The target is an alpha/beta hydrolase from a Magnetococcales bacterium.

Target sequence: MSLSNHLPLVVFSHGKEGTPWGGKIQRLTEVAQKQGFEVESIDYRDLTGAELRVERLIHRIPHDHPALVLVGSSMGGYQSIVASAVLRPRGLFLMAPAIGLETGEYAHSSPVPHASKMAIVHGWEDDVVAPEKVITFARLHRIPLTLLPDGHRLLEVIDEIAFLFSRFLETLSIGRGRV

Starting binder sequence: RITSPNAPDIDDDDDRQLYRAVMDAIDRSDRRRRGVRLVHVYVGEDRDGNEYLVADVTDRRGNEYRFLYRLVR

The predicted pose of the binder on its target:
Amino acid sequence: MSLSNHLPLVVFSHGKEGTPWGGKIQRLTEVAQKQGFEVESIDYRDLTGAELRVERLIHRIPHDHPALVLVGSSMGGYQSIVASAVLRPRGLFLMAPAIGLETGEYAHSSPVPHASKMAIVHGWEDDVVAPEKVITFARLHRIPLTLLPDGHRLLEVIDEIAFLFSRFLETLSIGRGRV
Amino acid sequence: RITSPNAPDIDDDDDRQLYRAVMDAIDRSDRRRRGVRLVHVYVGEDRDGNEYLVADVTDRRGNEYRFLYRLVR
């Protein structure tokens, strides 16, 4: 696999009940494409378990991609964190990631992220993934966290998320001047 | 760099204290009908190596407020 032939790539992982082309993903796809990123949104709807979804993510994406960005929402956020240990993305952008949950649904309550740049967006009214768990996670791993006036689905703040994602991609310095 | 000799101490291992610090920053910024648009939360450091939980609040009028909480073990 030649590094000189790669376009930068954003990979979306939707949440447990989501679809690969929900409103947030469509909006962020426009942001990524405007900055020269290719986009892949993986469909996980046929897999109910978080760990099977992690396996699909790891097997779908080249392990040495030089300009990879993983973006995940809720369970997709969990998946992106776990997969980052193998995929080693340049960017990890997490929306209401499923962390700090002790439901038996997730093999890791606090998975370790591995990326050059990371960002978390969370609703301070989220009653599914407690904001205190995300604040603690962000402190532990020194990840910048943005809290917004919304709940778990983050549907009232899509414009703010799009802005934050646009700025995040700019900090990676990988979308310009590709050959 | 961060300089805040009067920042209140919070236990860096206590989820509840971290959360309450961030909510306090929001509540102190939400003056009547102005509202809070977002809070940027991160770890900052001063010249002496003290670590702080930083809460940078932006209200709906674009005013910015910084709250500092010293992280202790």

All structures and effects on binding here are computational judgments of a predicted interface, not measurements.

Problem: What does I26T, in the binder's first helix, do to the starting template?

Solution: Predicted affinity is much lower, and the model cannot place the binder reliably. Ile26 rests against the target's Trp124, and a smaller, polar threonine probably covers that ring poorly.

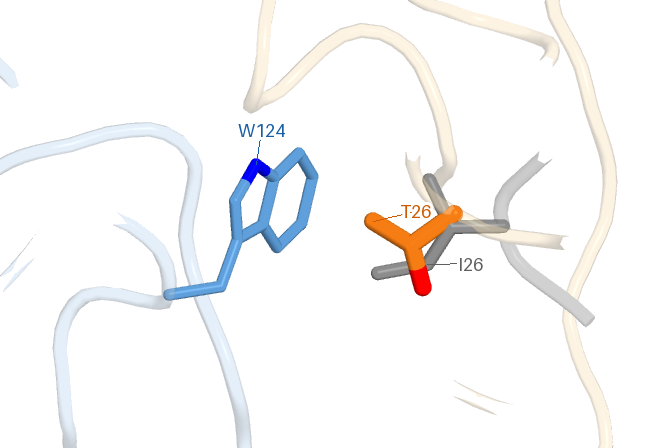
I26T overlaid on the template's pose near Trp124, with the old side chain gray, the new one orange and target residues blue. Here and below, any dashes link polar atoms that lie close in one sampled model; the discussion ignores those that don't recur across predictions.

Problem: How does L38Q, in the binder's first strand, compare?

Solution: Predicted affinity is essentially unchanged, so the template stays. Leu38 only grazes the target, whereas Gln38 packs against target Thr146. Meanwhile, binder Arg37 loses its salt bridge to target Glu160, so gain and loss may cancel.

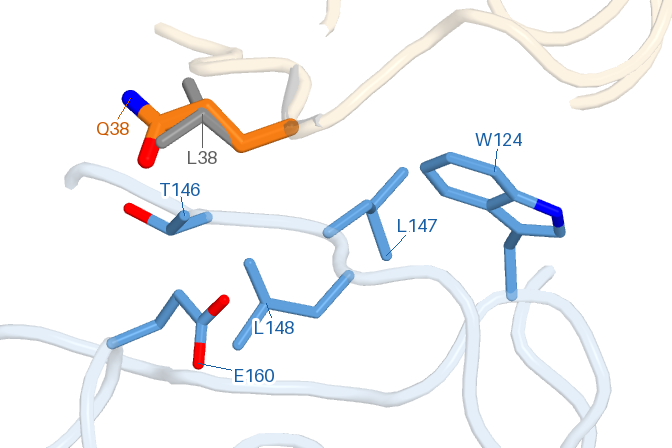
L38Q with target Trp124, Thr146, Leu148 and Glu160.

Problem: What follows from D12P, in the loop before the first helix?

Solution: Predicted affinity increases, and this becomes the template. Asp12 hardly reaches target Arg139, but Pro12 packs against it and hydrogen-bonds to it through the backbone. Binder Asp13 also gains a salt bridge to Arg139, suggesting a better-seated loop.

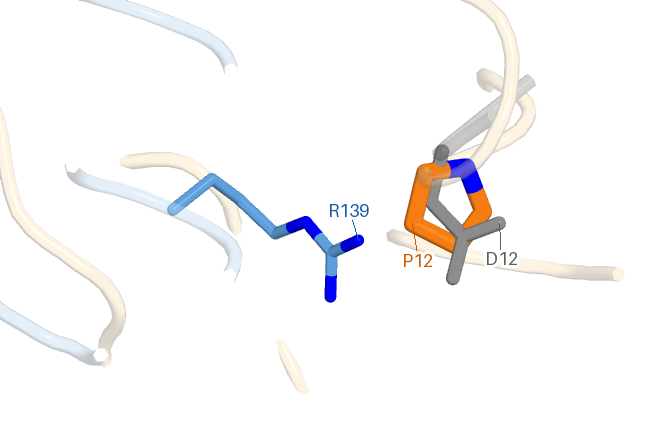
D12P beside target Arg139.

Problem: What happens with D15E in the first helix and L68P in the third strand?

Solution: The pair comes out ahead in the prediction and is carried forward. Asp15 hydrogen-bonds to target Thr136 but lies near the similarly charged Glu132. The longer Glu15 instead forms a salt bridge with target Lys133. Position 68 has no lasting target contact either way, though its contribution cannot be separated.

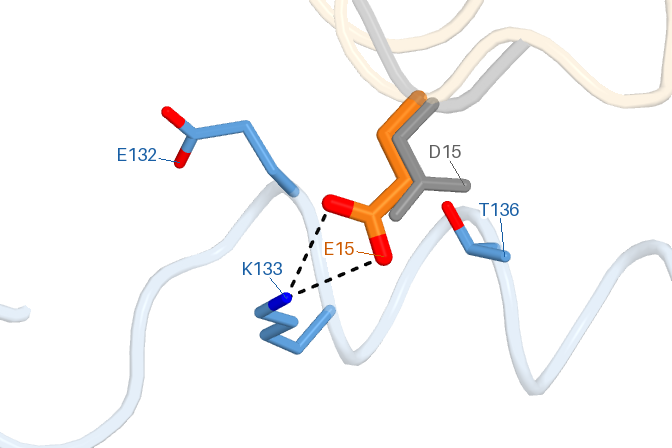
D15E with target Glu132, Lys133 and Thr136.

Problem: How do L18H in the first helix and R37I and V39I in the first strand fare together?

Solution: This design is expected to be a much weaker binder. His18 adds a hydrogen bond to target Thr136, and Ile39 adds packing on target Trp124. However, Ile37 cannot keep arginine's salt bridge to target Glu160, and binder Asp13 and His40 lose their bonds to target Arg139 and Thr146. These losses may outweigh the gains.

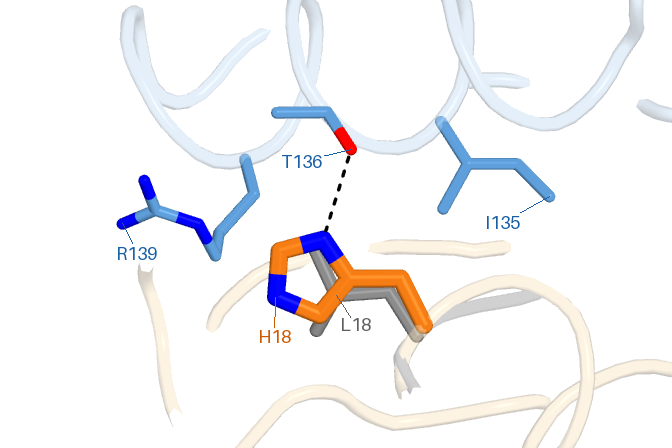
L18H with target Ile135, Thr136 and Arg139.

Problem: What is the effect of P12W in the loop and V41W in the first strand?

Solution: Predicted affinity decreases sharply, and no dependable pose emerges. Pro12 sits against target Arg139, while Val41 packs on target Leu145 and pairs with its backbone. Tryptophan may be too bulky at either site.

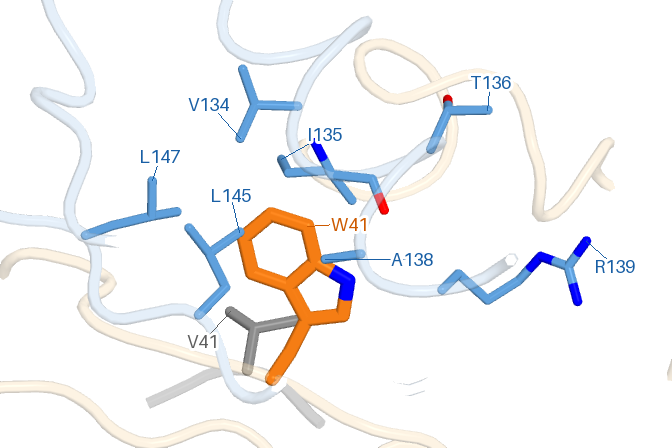
V41W overlaid on the template's pose near target Ile135, Leu145 and Leu147.

Problem: What does V43Y, further along that strand, do?

Solution: The predicted effect is negative. Val43 packs against target Arg139 and Arg142, whereas Tyr43 keeps only Arg139. Binder Pro12 and Asp13 also lose their bonds to Arg139, so the large ring probably disturbs that cluster.

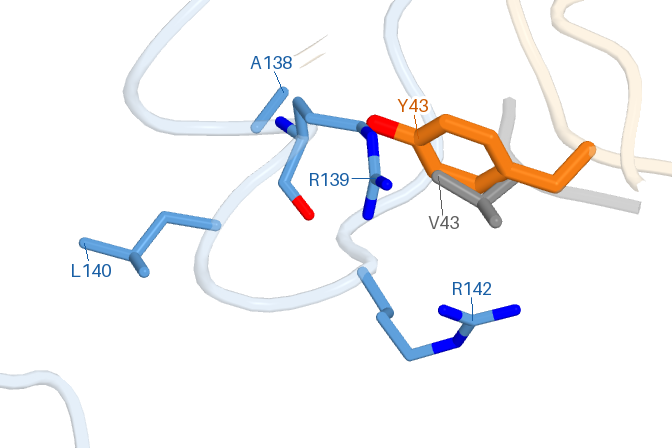
V43Y with target Arg139 and Arg142.

Problem: How does the first strand respond to L38R with V39A?

Solution: The prediction is about level, and neither change is kept. Arg38 gains packing on target Thr146 and a salt bridge to Glu160, while binder His40 shifts its packing from Thr146 to target Pro144. Ala39 retains valine's hydrogen bond to target Leu147, which uses only backbone atoms.

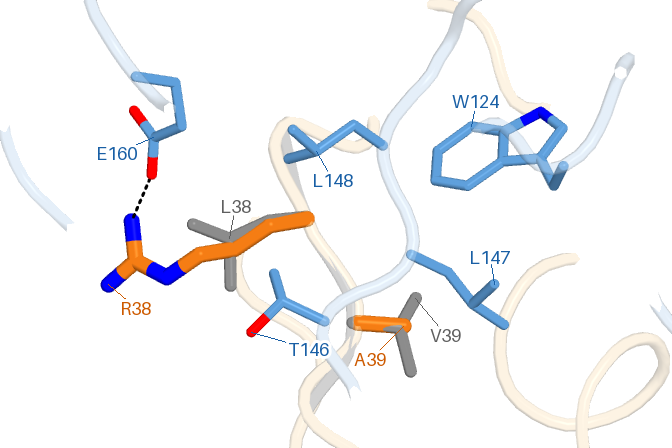
L38R and V39A with target Thr146, Leu147 and Glu160.

Problem: And what about L38G with H40R, in the same strand?

Solution: Predicted affinity holds steady, leaving the template in place. Gly38, like leucine, only brushes the target, and Arg40 gives up histidine's packing and hydrogen bond with target Thr146. Neither original side chain appears essential.

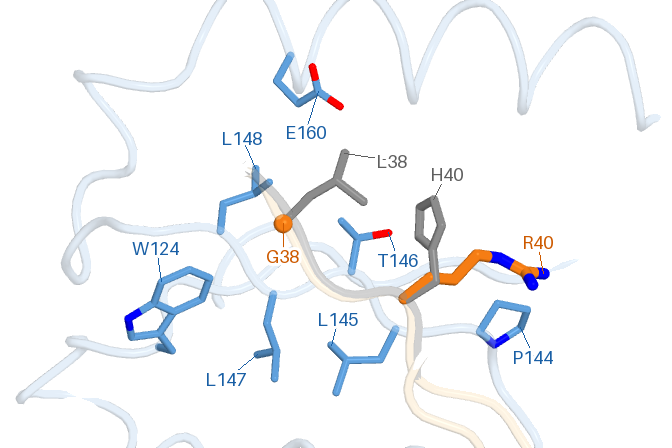
L38G and H40R with target Pro144, Thr146 and Leu148.

Problem: What comes of S4A in the opening loop, Y19L in the first helix and D59T in the second strand?

Solution: Predicted affinity is higher, and all three join the template. Leu19 packs on target Glu132 as tyrosine does, and positions 4 and 59 stay off the interface. Binder Leu18 gains packing on target Ile135, and binder Arg34 a salt bridge to target Glu125. The fit may be subtly better, but no single change can be credited.

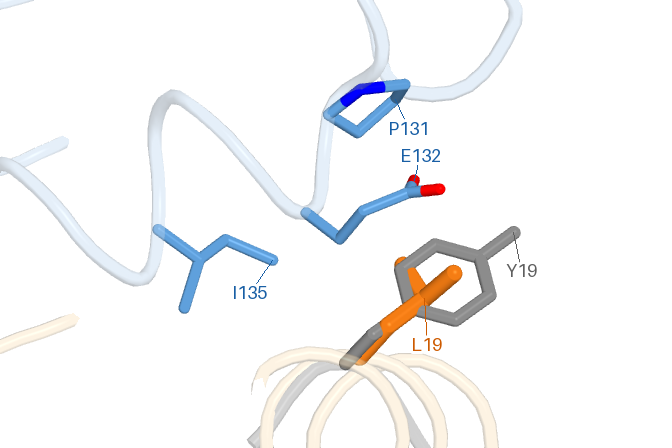
Y19L with target Pro131, Glu132 and Ile135.

Problem: How do two loop changes, P12Q and V36F, compare?

Solution: Predicted affinity is much the same, so the template remains. Gln12 preserves proline's contacts with target Arg139. Phe36 extends valine's packing from target Trp124 to Leu148 and Pro149, but binder Arg34 loses Pro149 and its salt bridge to target Glu156, perhaps offsetting this.

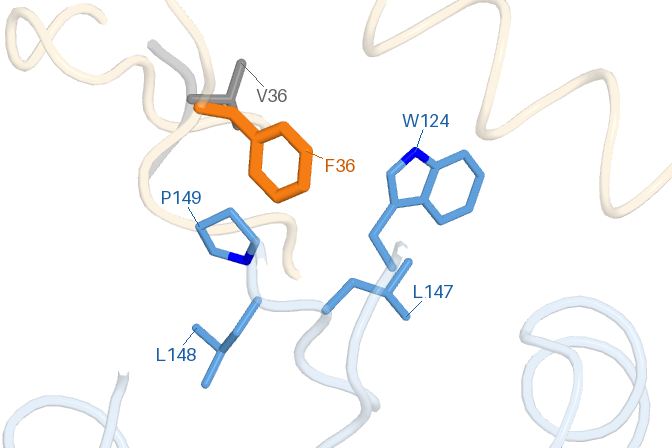
V36F with target Trp124, Leu148 and Pro149.

Problem: What do E15I and L19F do in the first helix?

Solution: The design comes out behind in the prediction. Phe19 adds packing on target Pro131, and Ile15 touches target Glu132 and Thr136. The salt bridge to target Lys133 disappears, a plausible cost, although the pair cannot be disentangled.

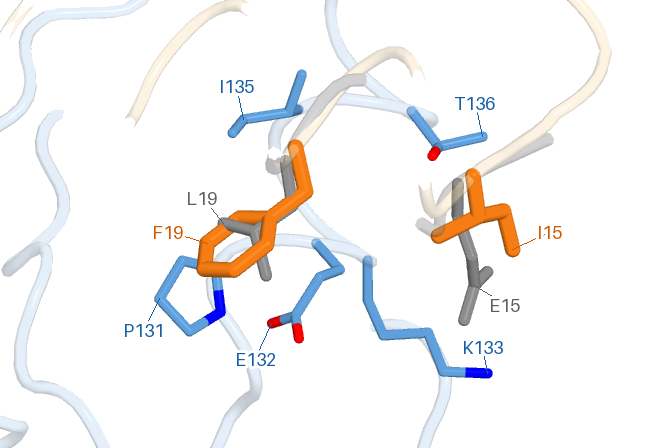
E15I and L19F with target Pro131, Glu132 and Lys133.

Problem: What results from I26Y in the first helix plus H40E and V41I in the first strand?

Solution: The predicted effect is strongly negative, with no trustworthy pose. In the template, these positions meet target Trp124, Thr146 and Leu145, respectively. Larger side chains at 26 and 41 may crowd the interface, but the cause is unresolved.

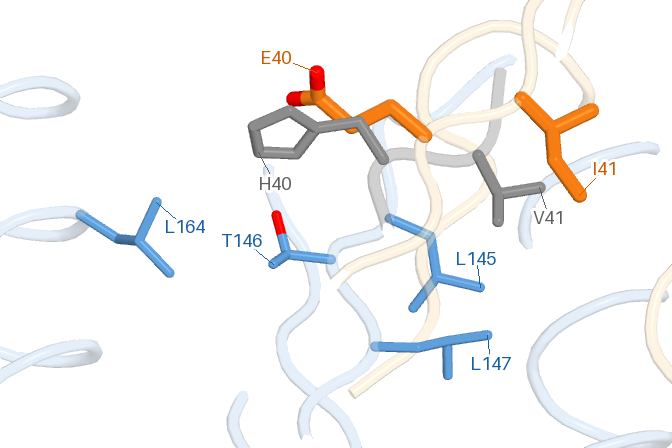
V41I and H40E overlaid on the template's pose near target Leu145, Thr146 and Leu147.

Problem: What does R37I do alone in the first strand?

Solution: Predicted affinity decreases. Ile37 merely skims target Leu148 and Pro149, and the salt bridge to Glu160 is gone. The L38Q design tolerates losing that bridge, so binder Arg34's loss of target Glu125 and Pro149 may matter here too.

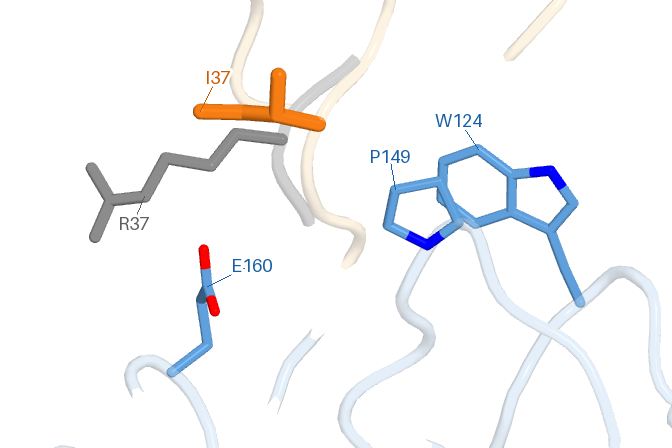
R37I with target Trp124, Pro149 and Glu160.

Problem: How does E15M, in the first helix, fare?

Solution: It is expected to be a weaker binder. Met15 packs against target Glu132, Lys133 and Thr136 but has no charge to pair with Lys133. Binder Arg34 also loses its salt bridges. Packing seems a poor substitute for glutamate's charge.

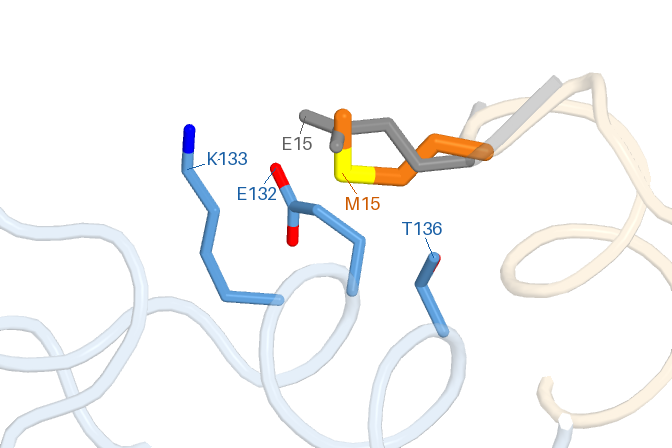
E15M with target Glu132, Lys133 and Thr136.

Problem: What happens with M23K in the first helix and L38R and E45P in the first strand?

Solution: Predicted affinity is lower. Arg38 again pairs with target Glu160, but Lys23 abandons methionine's packing on target Trp124, and Pro45 loses glutamate's salt bridge to target Arg142. Since Arg38 is tolerated in an earlier design, the other changes are likelier causes.

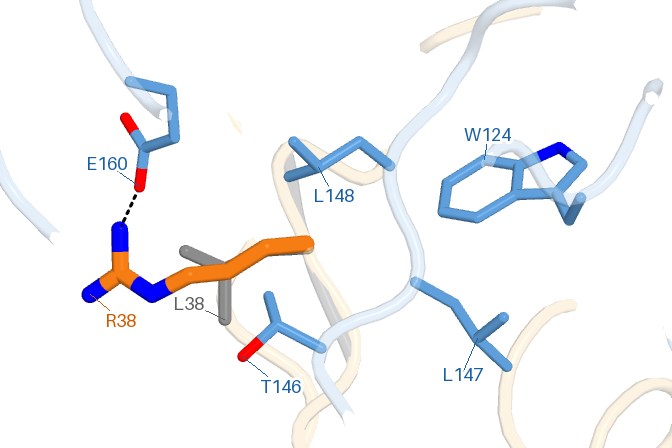
L38R with target Thr146, Leu148 and Glu160.

Problem: What is the effect of V22D, in the first helix?

Solution: The design comes out far behind in the prediction. Val22 packs against target Ile135, which Asp22 scarcely contacts, and binder Asp13 loses its salt bridge to target Arg139. A charge is probably costly against this hydrophobic surface.

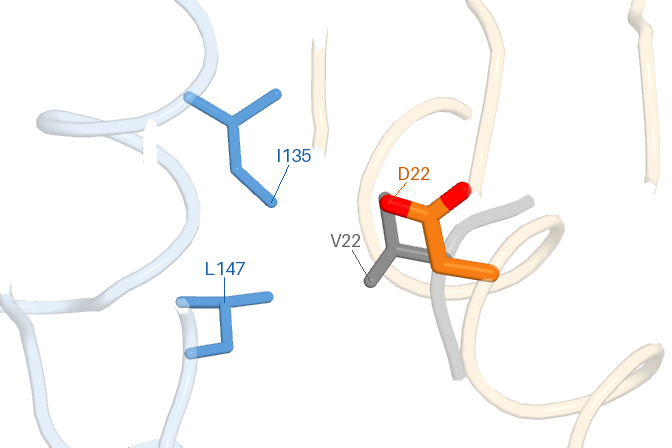
V22D with target Ile135 and Leu147.

Problem: How do E15R in the first helix and V36L in the loop before the first strand compare?

Solution: The predicted effect is negative. Leu36 packs on target Trp124 just as valine does. Arg15 puts a positive charge beside target Lys133, turning attraction into likely repulsion, though this pair does not isolate it.

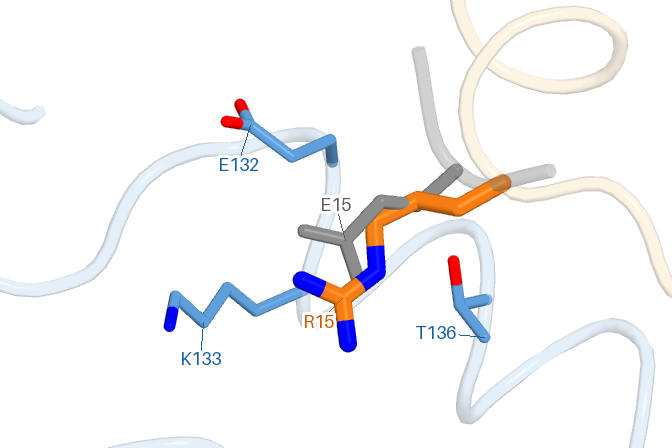
E15R with target Glu132, Lys133 and Thr136.

The best design carries S4A, D12P, D15E, Y19L, D59T and L68P. Its interface is confidently modelled, and its predicted affinity is much higher than at the start.

Final binder sequence: RITAPNAPDIDPDDERQLLRAVMDAIDRSDRRRRGVRLVHVYVGEDRDGNEYLVADVTTRRGNEYRFPYRLVR

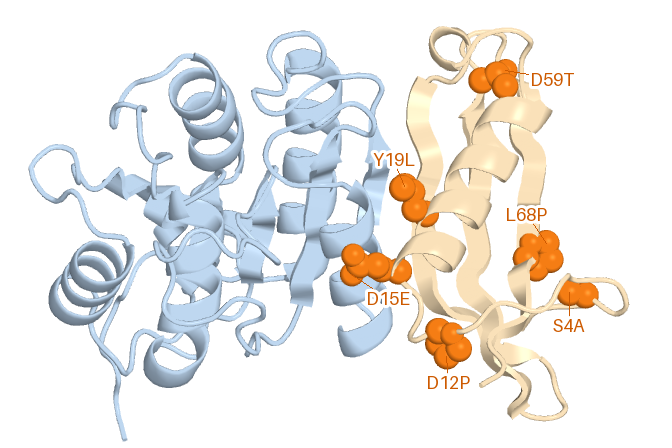
The final complex, with the target pale blue, the binder pale orange and changed side chains as orange spheres.

The predictions favor a binder that pairs its first strand with the target's backbone at Leu145 and Leu147, through Val41 and Val39, and lays a hydrophobic helix face alongside. Binder Leu18 and Val22 cover target Ile135, while Met23, Ile26 and Val36 cover target Trp124. Around target Arg139, they favor a compact Val43 and a loop with a backbone hydrogen bond from position 12 and a salt bridge from Asp13.

The preferred charges complement the target: binder Glu15 with Lys133, Glu45 and Glu51 with Arg142, Arg37 with Glu160, and Arg34 with Glu125 and Glu156. Binder position 38 accepts varied side chains. The predictions argue against polar or charged replacements at 22 and 26, a large ring at 43, and removing the charge at 15 or 37. Extra bulk at 41 is also suspect, though it appears only alongside other changes.